Scientist: A tryptophan sits in a loop at the site we are examining on a glutaredoxin family protein from Treponema putidum. The target sequence is: MKFDMDKIRIEVYTMTTCPHCPPVKAYCEDLPCSKVFFDETDPQFEERAKKLGVEWVPVVFVFSDKGERLGKYSSVEELKEAGF

The starting design, an 89-residue minibinder, is: QSELEKRLEKVLDKYIKKYMAPMILSEKGYRSMVRISLEHFLRMMEEGKVESPEKGREELKKFFYKKFGGADMSEEQWKEFFNDLLKAL

Predicted structure:
């Protein structure tokens, strides 16, 4: 089922040491939805990642406009399959 | 956990620790990645996907890219990894 891009926001978690994070980040930058990017240079990165249960990067979380977590994806292929 | 699973897990642990570390945030993440990979390889065996080493290797590579975003291994390192898994059988 295709997401309504006007009614979601995504949070993209990466690390600067992660060689496979740039393709996912670049793909997400072009998506027509609200988005925010976090990496380990953000002093709150560890707290945010822990709250969401992030175990490895890259990972993209999709939230509804009411804050419900709708999806979790770690690759461009997974994003495309989900309708992004 | 069976002796086969222990042997396969040791191979997965070796290669994941060596080549996936820049992407992993915690020890729990390492353990999860190894467990998920073991489950996938066992399913590949059940489905007959390891009968052709070349096709099995490509299936495992595709899984890592889809599930974990990638792996920092050359084609030769993928061959070594898959061959080590086959030797553990």

How do they meet?

Colleague: The structures and outcomes here are all computed, and no binding has been measured. That tryptophan, target W56, lies against binder M33 and F68. A binder loop pairs its backbone with target E55 and V57, while the binder's third helix reaches target H20 and an acidic patch of E77, E78 and E81.

Scientist: The first trial mutates the binder from L to Q at position 25, K to S at 66 and G to N at 69. Is binding preserved?

Colleague: No, it's predicted to fall sharply, and no reliable complex emerges. Binder L25 nestles among target M15, F45, V54, W56 and V57, a greasy setting that probably suits glutamine poorly. Serine also cannot replace the salt bridge from binder K66 to target E81, so the blame may be shared.

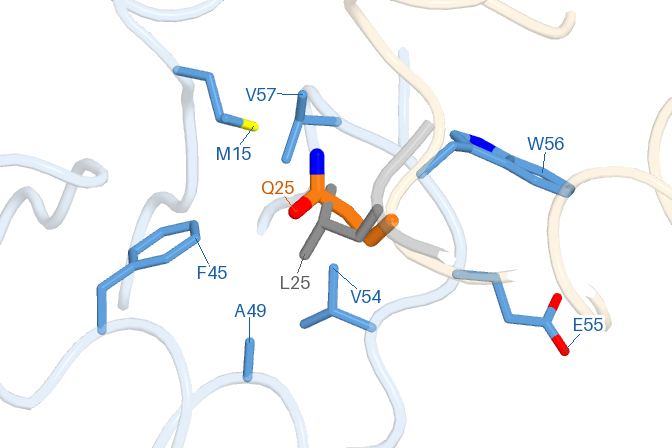
L to Q at position 25 near target M15, F45 and W56, with the old side chain gray, the new one orange and target residues blue. Throughout, dashed lines are the polar contacts of just the one model drawn; some don't hold up in repeat predictions, and the text doesn't count them.

Scientist: Rank M to R at position 23, Y to T at 65 and K to H at 66 against the parent sequence. Which binds more strongly?

Colleague: Neither; the predictions look equivalent, so the parent stays. Binder R23 keeps the backbone pairing with target V57, and H66 hydrogen-bonds to target E81. Positions 23 and 65 stop resting on target H20, but binder D72 gains a hydrogen bond there, perhaps compensating.

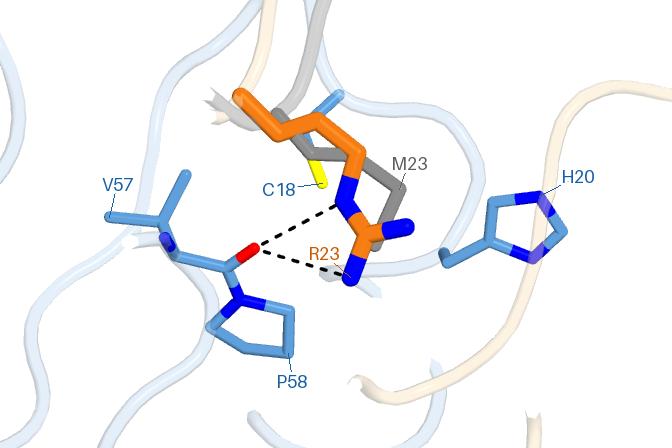
M to R at position 23 beside target C18, H20 and V57.

Scientist: Do P to V at position 22, M to N at 23 and K to R at 66 leave affinity intact?

Colleague: Yes, predicted affinity is intact, though the parent stays. Binder R66 forms salt bridges with both target E78 and E81. Meanwhile, position 22 loses its backbone hydrogen bond to target T17, and N23 gives up methionine's contact with target C18 and H20. Gains and losses may cancel.

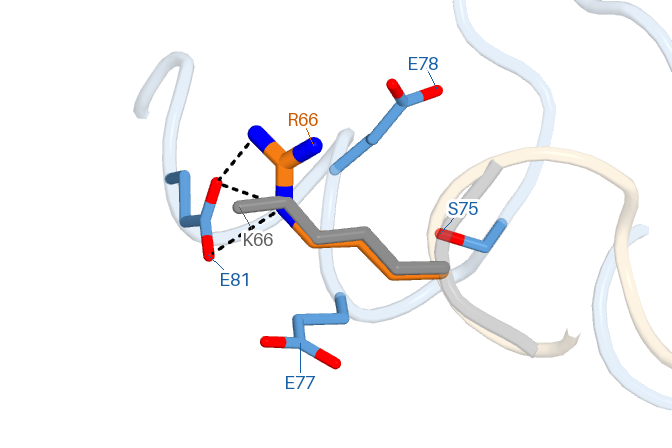
K to R at position 66 with target S75, E77, E78 and E81.

Scientist: Do K to F at position 66, F to L at 68 and D to S at 72 improve complementarity?

Colleague: No, modelled binding worsens. Binder F66 lies against the target's glutamates but cannot form a salt bridge. L68 still meets target W56, though without an aromatic ring. A new hydrogen bond from binder S72 to target H20 apparently fails to make up the difference.

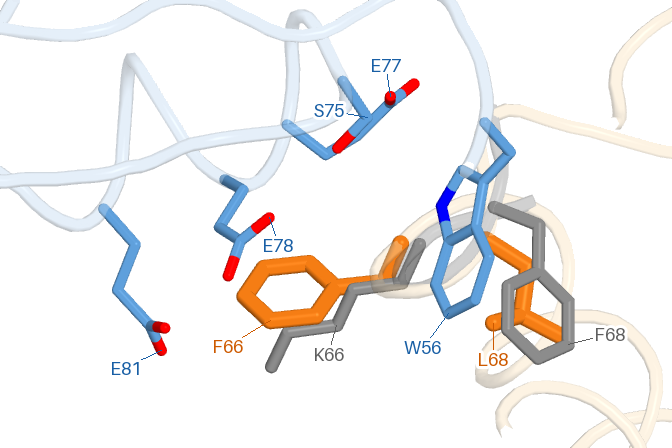
K to F at position 66 and F to L at 68, with target W56, E77, E78 and E81.

Scientist: If the parent acquires Y to R at position 30 and K to R at 66, which way would binding move?

Colleague: Upward, the prediction says, and this becomes the parent sequence. Arginine's broad, charged tip again engages target E78 and E81, where lysine bridges only to E81. That is a plausible cause, but position 30 could contribute indirectly, despite making no lasting target contact.

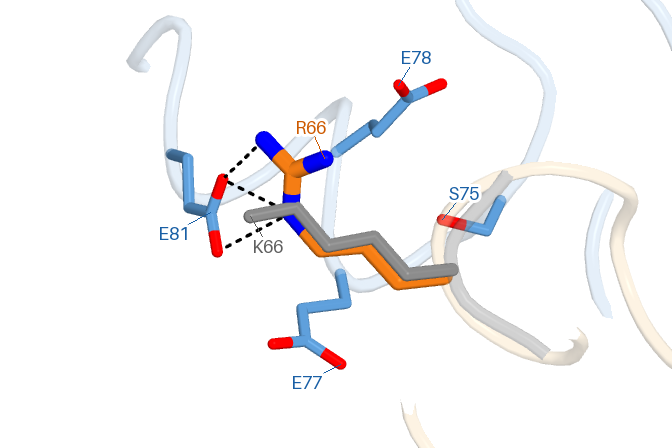
K to R at position 66 facing target E77, E78 and E81.

Scientist: Is binding preserved with R to K at position 31, S to N at 32 and M to I at 45?

Colleague: Preserved and improved in the prediction, so all three carry forward. On the binder's second helix, N32 keeps serine's hydrogen bond to target E55 and is large enough to rest against it too. Positions 31 and 45 have no steady hold on the target, so contacts cannot reveal their share.

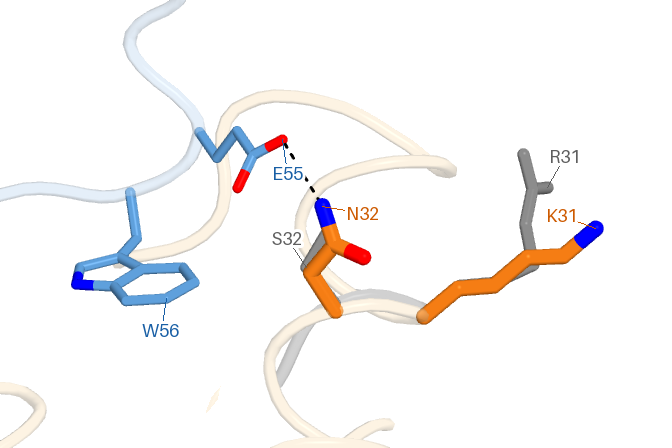
S to N at position 32 and R to K at 31, near target E55 and W56.

Scientist: Which binds more strongly, the parent or a variant with K to N at position 28 and R to G at 66?

Colleague: The parent, by a wide predicted margin. Binder position 28 only grazes target E55 either way. G66 keeps the backbone hydrogen bond to target S75 but loses all contact with the acidic patch. Glycine may also loosen the helix.

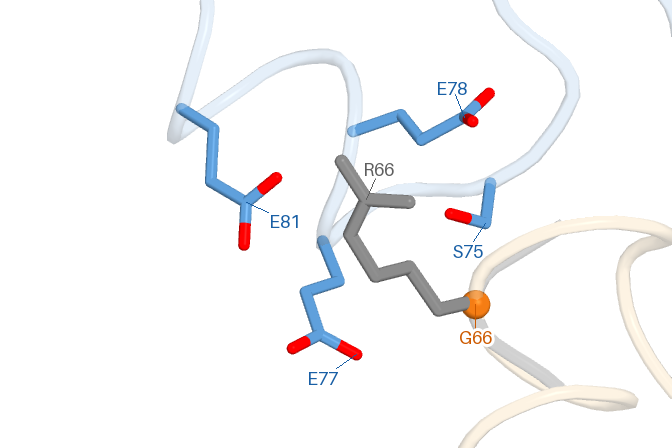
R to G at position 66 with target S75, E77, E78 and E81.

Scientist: Do P to K at position 22, I to V at 24 and G to S at 70 leave affinity intact?

Colleague: No, predicted affinity drops steeply. Binder K22 now leans on target P19, and V24 remains peripheral. S70 settles against target H20, while binder M23 and Y65 lose their contact with it. Serine may crowd that histidine, though these shifts don't fully explain so large a fall.

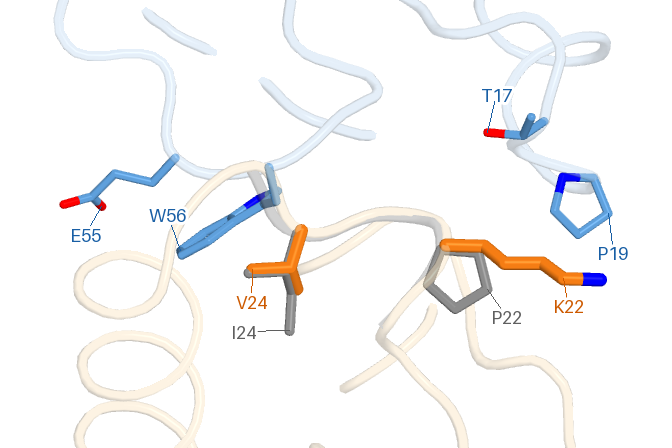
P to K at position 22 and I to V at 24, with target T17, P19, E55 and W56.

Scientist: Do R to S at position 66 and F to S at 68 improve complementarity?

Colleague: No, computed binding worsens greatly. Binder S66 loses the salt bridges, and S68 is too small to cover target W56. New backbone hydrogen bonds to target W56 and H20 seem a poor substitute for two large side chains.

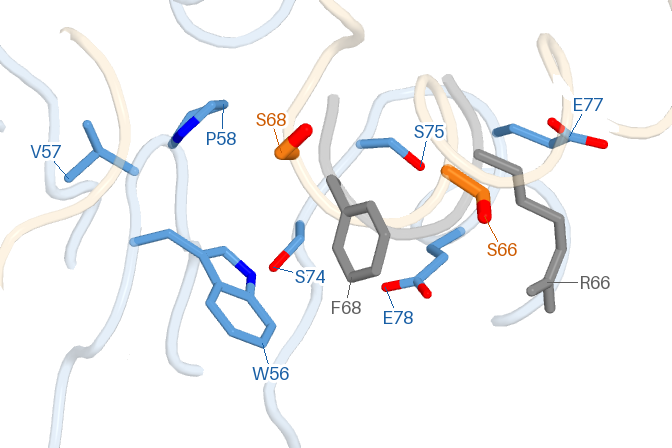
R to S at position 66 and F to S at 68, with target W56, E77 and E78.

Scientist: Suppose the parent acquires Y to F at position 65, K to W at 67 and F to N at 68. Where does binding go?

Colleague: Far downward, most likely, with no dependable binding arrangement predicted. In the parent, binder Y65 rests on target H20, K67 pairs with target E78, and F68 covers target W56. Trading that last ring for a small polar amide is one suspect, and losing lysine's charge is another.

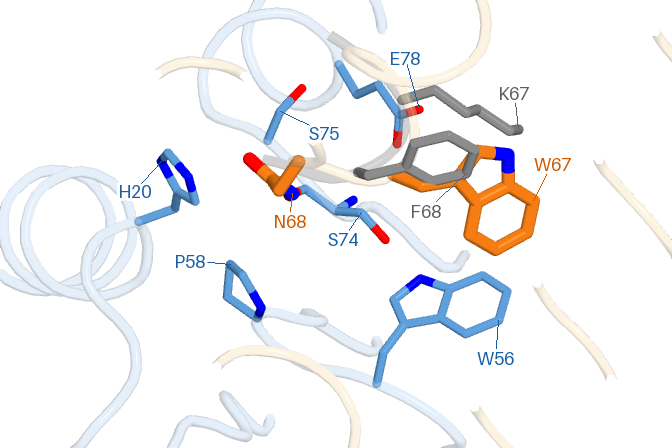
F to N at position 68 and K to W at 67, near target H20, W56 and E78.

Scientist: Is binding preserved with N to K at position 32 and K to A at 67?

Colleague: No, it's predicted to be reduced. Binder K32 gains a salt bridge to target E55, but also approaches the target's own positive K72, which may offset the attraction. A67 meanwhile gives up the salt bridge to target E78.

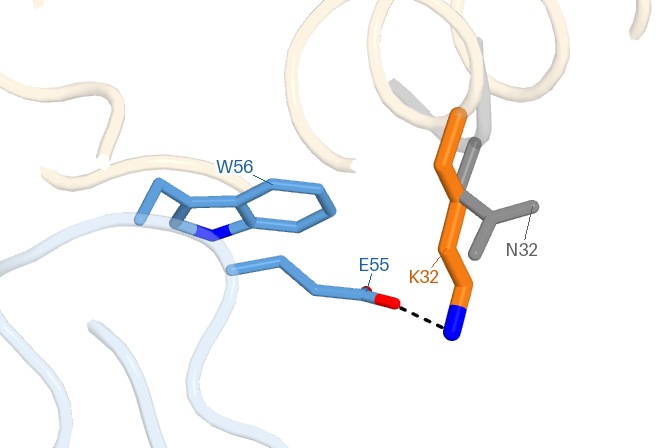
N to K at position 32 beside target E55 and W56.

Scientist: How does a variant with P to G at position 22, M to V at 33 and P to E at 53 rank against the parent?

Colleague: The variant appears stronger in the prediction and becomes the parent sequence. Binder G22 regains the backbone hydrogen bond to target T17, perhaps through added flexibility, and compact V33 still meets target W56. E53 lies off the interface, where removing proline might steady the third helix. No single mutation can claim the gain.

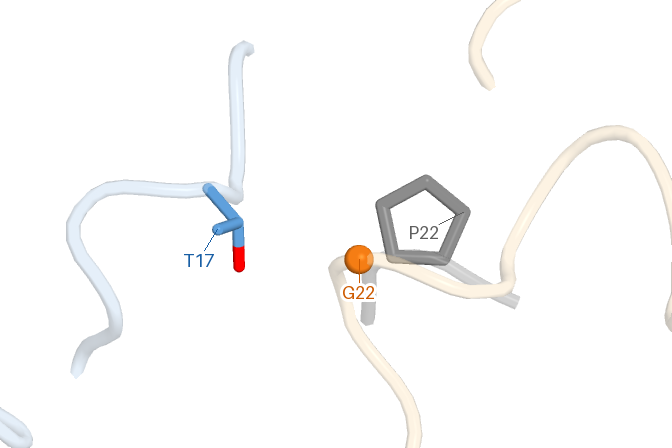
P to G at position 22 next to target T17.

Scientist: Do R to H at position 66, F to M at 68 and G to Q at 70 leave affinity intact?

Colleague: No, predicted affinity plunges, and the binder has no convincing placement. Binder R66 now bridges to all three target glutamates, which a mostly neutral histidine is unlikely to match. Yet histidine is tolerated in an earlier trial, so losing the ring against target W56, or crowding target H20 with glutamine, may matter more.

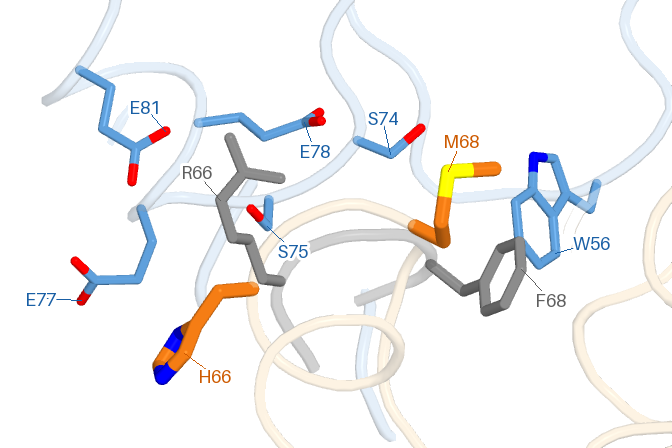
R to H at position 66 and F to M at 68, with target W56, E77, E78 and E81.

Scientist: Do G to A at position 29, V to W at 33 and I to V at 36 improve complementarity?

Colleague: No, modelled binding is far worse, without a trustworthy complex. Binder V33 and I36 both sit against target W56, and G29 skims target E55. Tryptophan may overfill this space, although shortening 36 or enlarging 29 could also hurt.

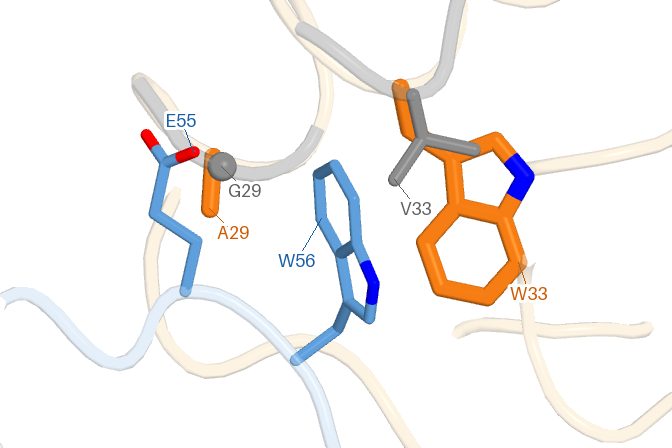
G to A at position 29 and V to W at 33, near target E55 and W56.

Scientist: Which way would binding move with L to E at position 25, N to R at 32 and V to Y at 33?

Colleague: Sharply downward, by prediction, and again the placement is uncertain. Glutamate would put a charge in the target's hydrophobic pocket, close to its acidic E55. Binder position 33 also receives another bulky ring, and R32 replaces a compact partner for E55. Any of these could contribute.

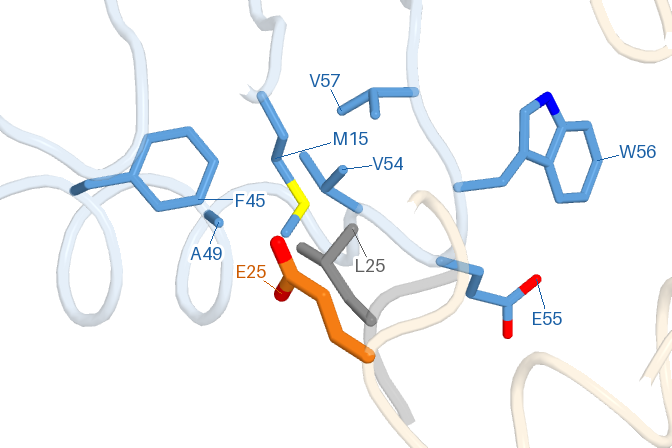
L to E at position 25, laid onto the parent's pose, among target M15, F45, E55 and W56.

Scientist: Is binding preserved with N to V at position 32, Y to R at 65 and F to L at 68?

Colleague: No, the prediction has it reduced. Binder V32 cannot hydrogen-bond to target E55, and R65 leaves target H20 for a salt bridge with target E77. L68 still touches target W56, but binder L25 slips from target F45 and V57. Binder K28 and K67 gain salt bridges too, apparently without repaying those losses.

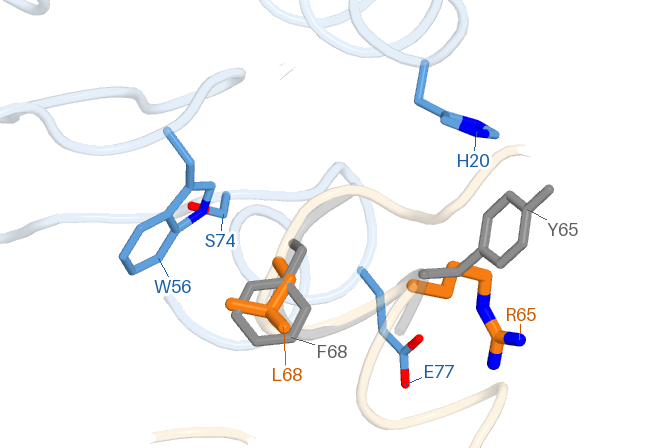
F to L at position 68 and Y to R at 65, with target H20, W56 and E77.

Scientist: Rank R to E at position 66 with A to V at 71 against the parent. Which is stronger?

Colleague: The parent is expected to bind more strongly. Binder E66 brings negative charge near target E77 and E81, replacing attraction with likely repulsion. V71 also loses alanine's backbone hydrogen bond to target H20.

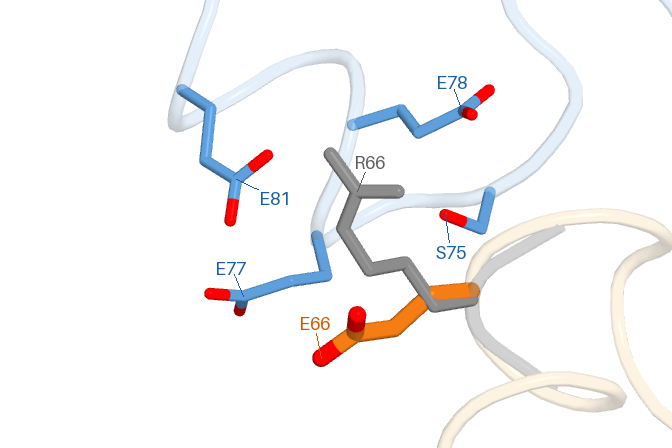
R to E at position 66 facing target E77, E78 and E81.

Scientist: Do R to Y at position 66, K to M at 67 and F to I at 68 leave affinity intact?

Colleague: No, computed affinity drops heavily, and no credible complex forms. The binder loses two positive charges near the target's acidic patch, along with the flat ring against target W56. Their separate costs remain unknown.

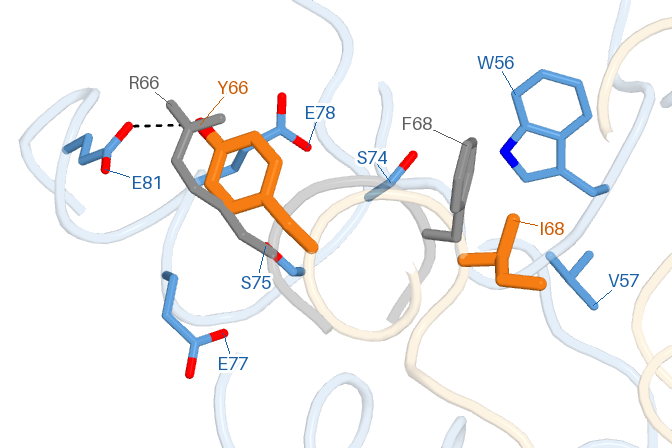
R to Y at position 66 and F to I at 68, with target W56, E77, E78 and E81.

Scientist: Do L to V at position 25, A to G at 71 and D to N at 72 improve complementarity?

Colleague: No, predicted binding worsens. Binder V25 keeps its backbone pairing with target E55 but no longer reaches target M15, F45 or V57, suggesting that length matters as well as hydrophobicity. The backbone hydrogen bond to target H20 simply passes from binder position 71 to 72.

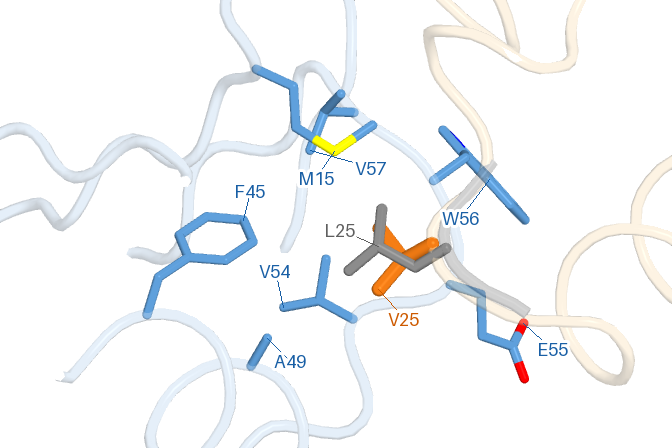
L to V at position 25 among target M15, F45, V54 and V57.

Scientist: Which design is best overall?

Colleague: The parent sequence from the twelfth trial, which has a confidently modelled interface and is predicted to bind far better than the start. It carries the mutations to G22, R30, K31, N32, V33, I45, E53 and R66: QSELEKRLEKVLDKYIKKYMAGMILSEKGRKNVVRISLEHFLRMIEEGKVESEEKGREELKKFFYRKFGGADMSEEQWKEFFNDLLKAL

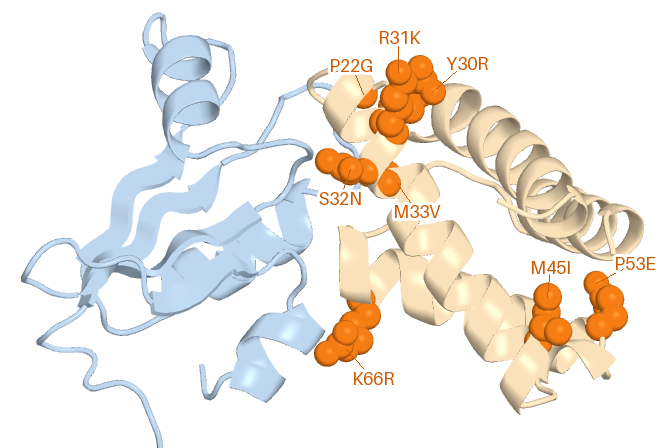
The final complex, with the target pale blue, the binder pale orange and side chains that differ from the start as orange spheres.

Scientist: So what does this target want from a binder?

Colleague: Mutations come in groups, so single preferences are inferences. The predictions favor leucine at binder position 25, reaching target M15, F45 and V57. Around target W56, they favor phenylalanine at 68 and aliphatic side chains at 33 and 36. They also favor arginine at 66 for the acidic patch, and asparagine at 32 for target E55. Glycine at 22 and small residues at 69 to 71 suit the loops that bond to the target's backbone and H20.

They disfavor polar or shorter residues at 25, bulky rings at 33, any tested replacement for F68, and tiny, acidic or large aromatic residues at 66. An added salt bridge is no guarantee of better predicted binding when close packing is lost elsewhere.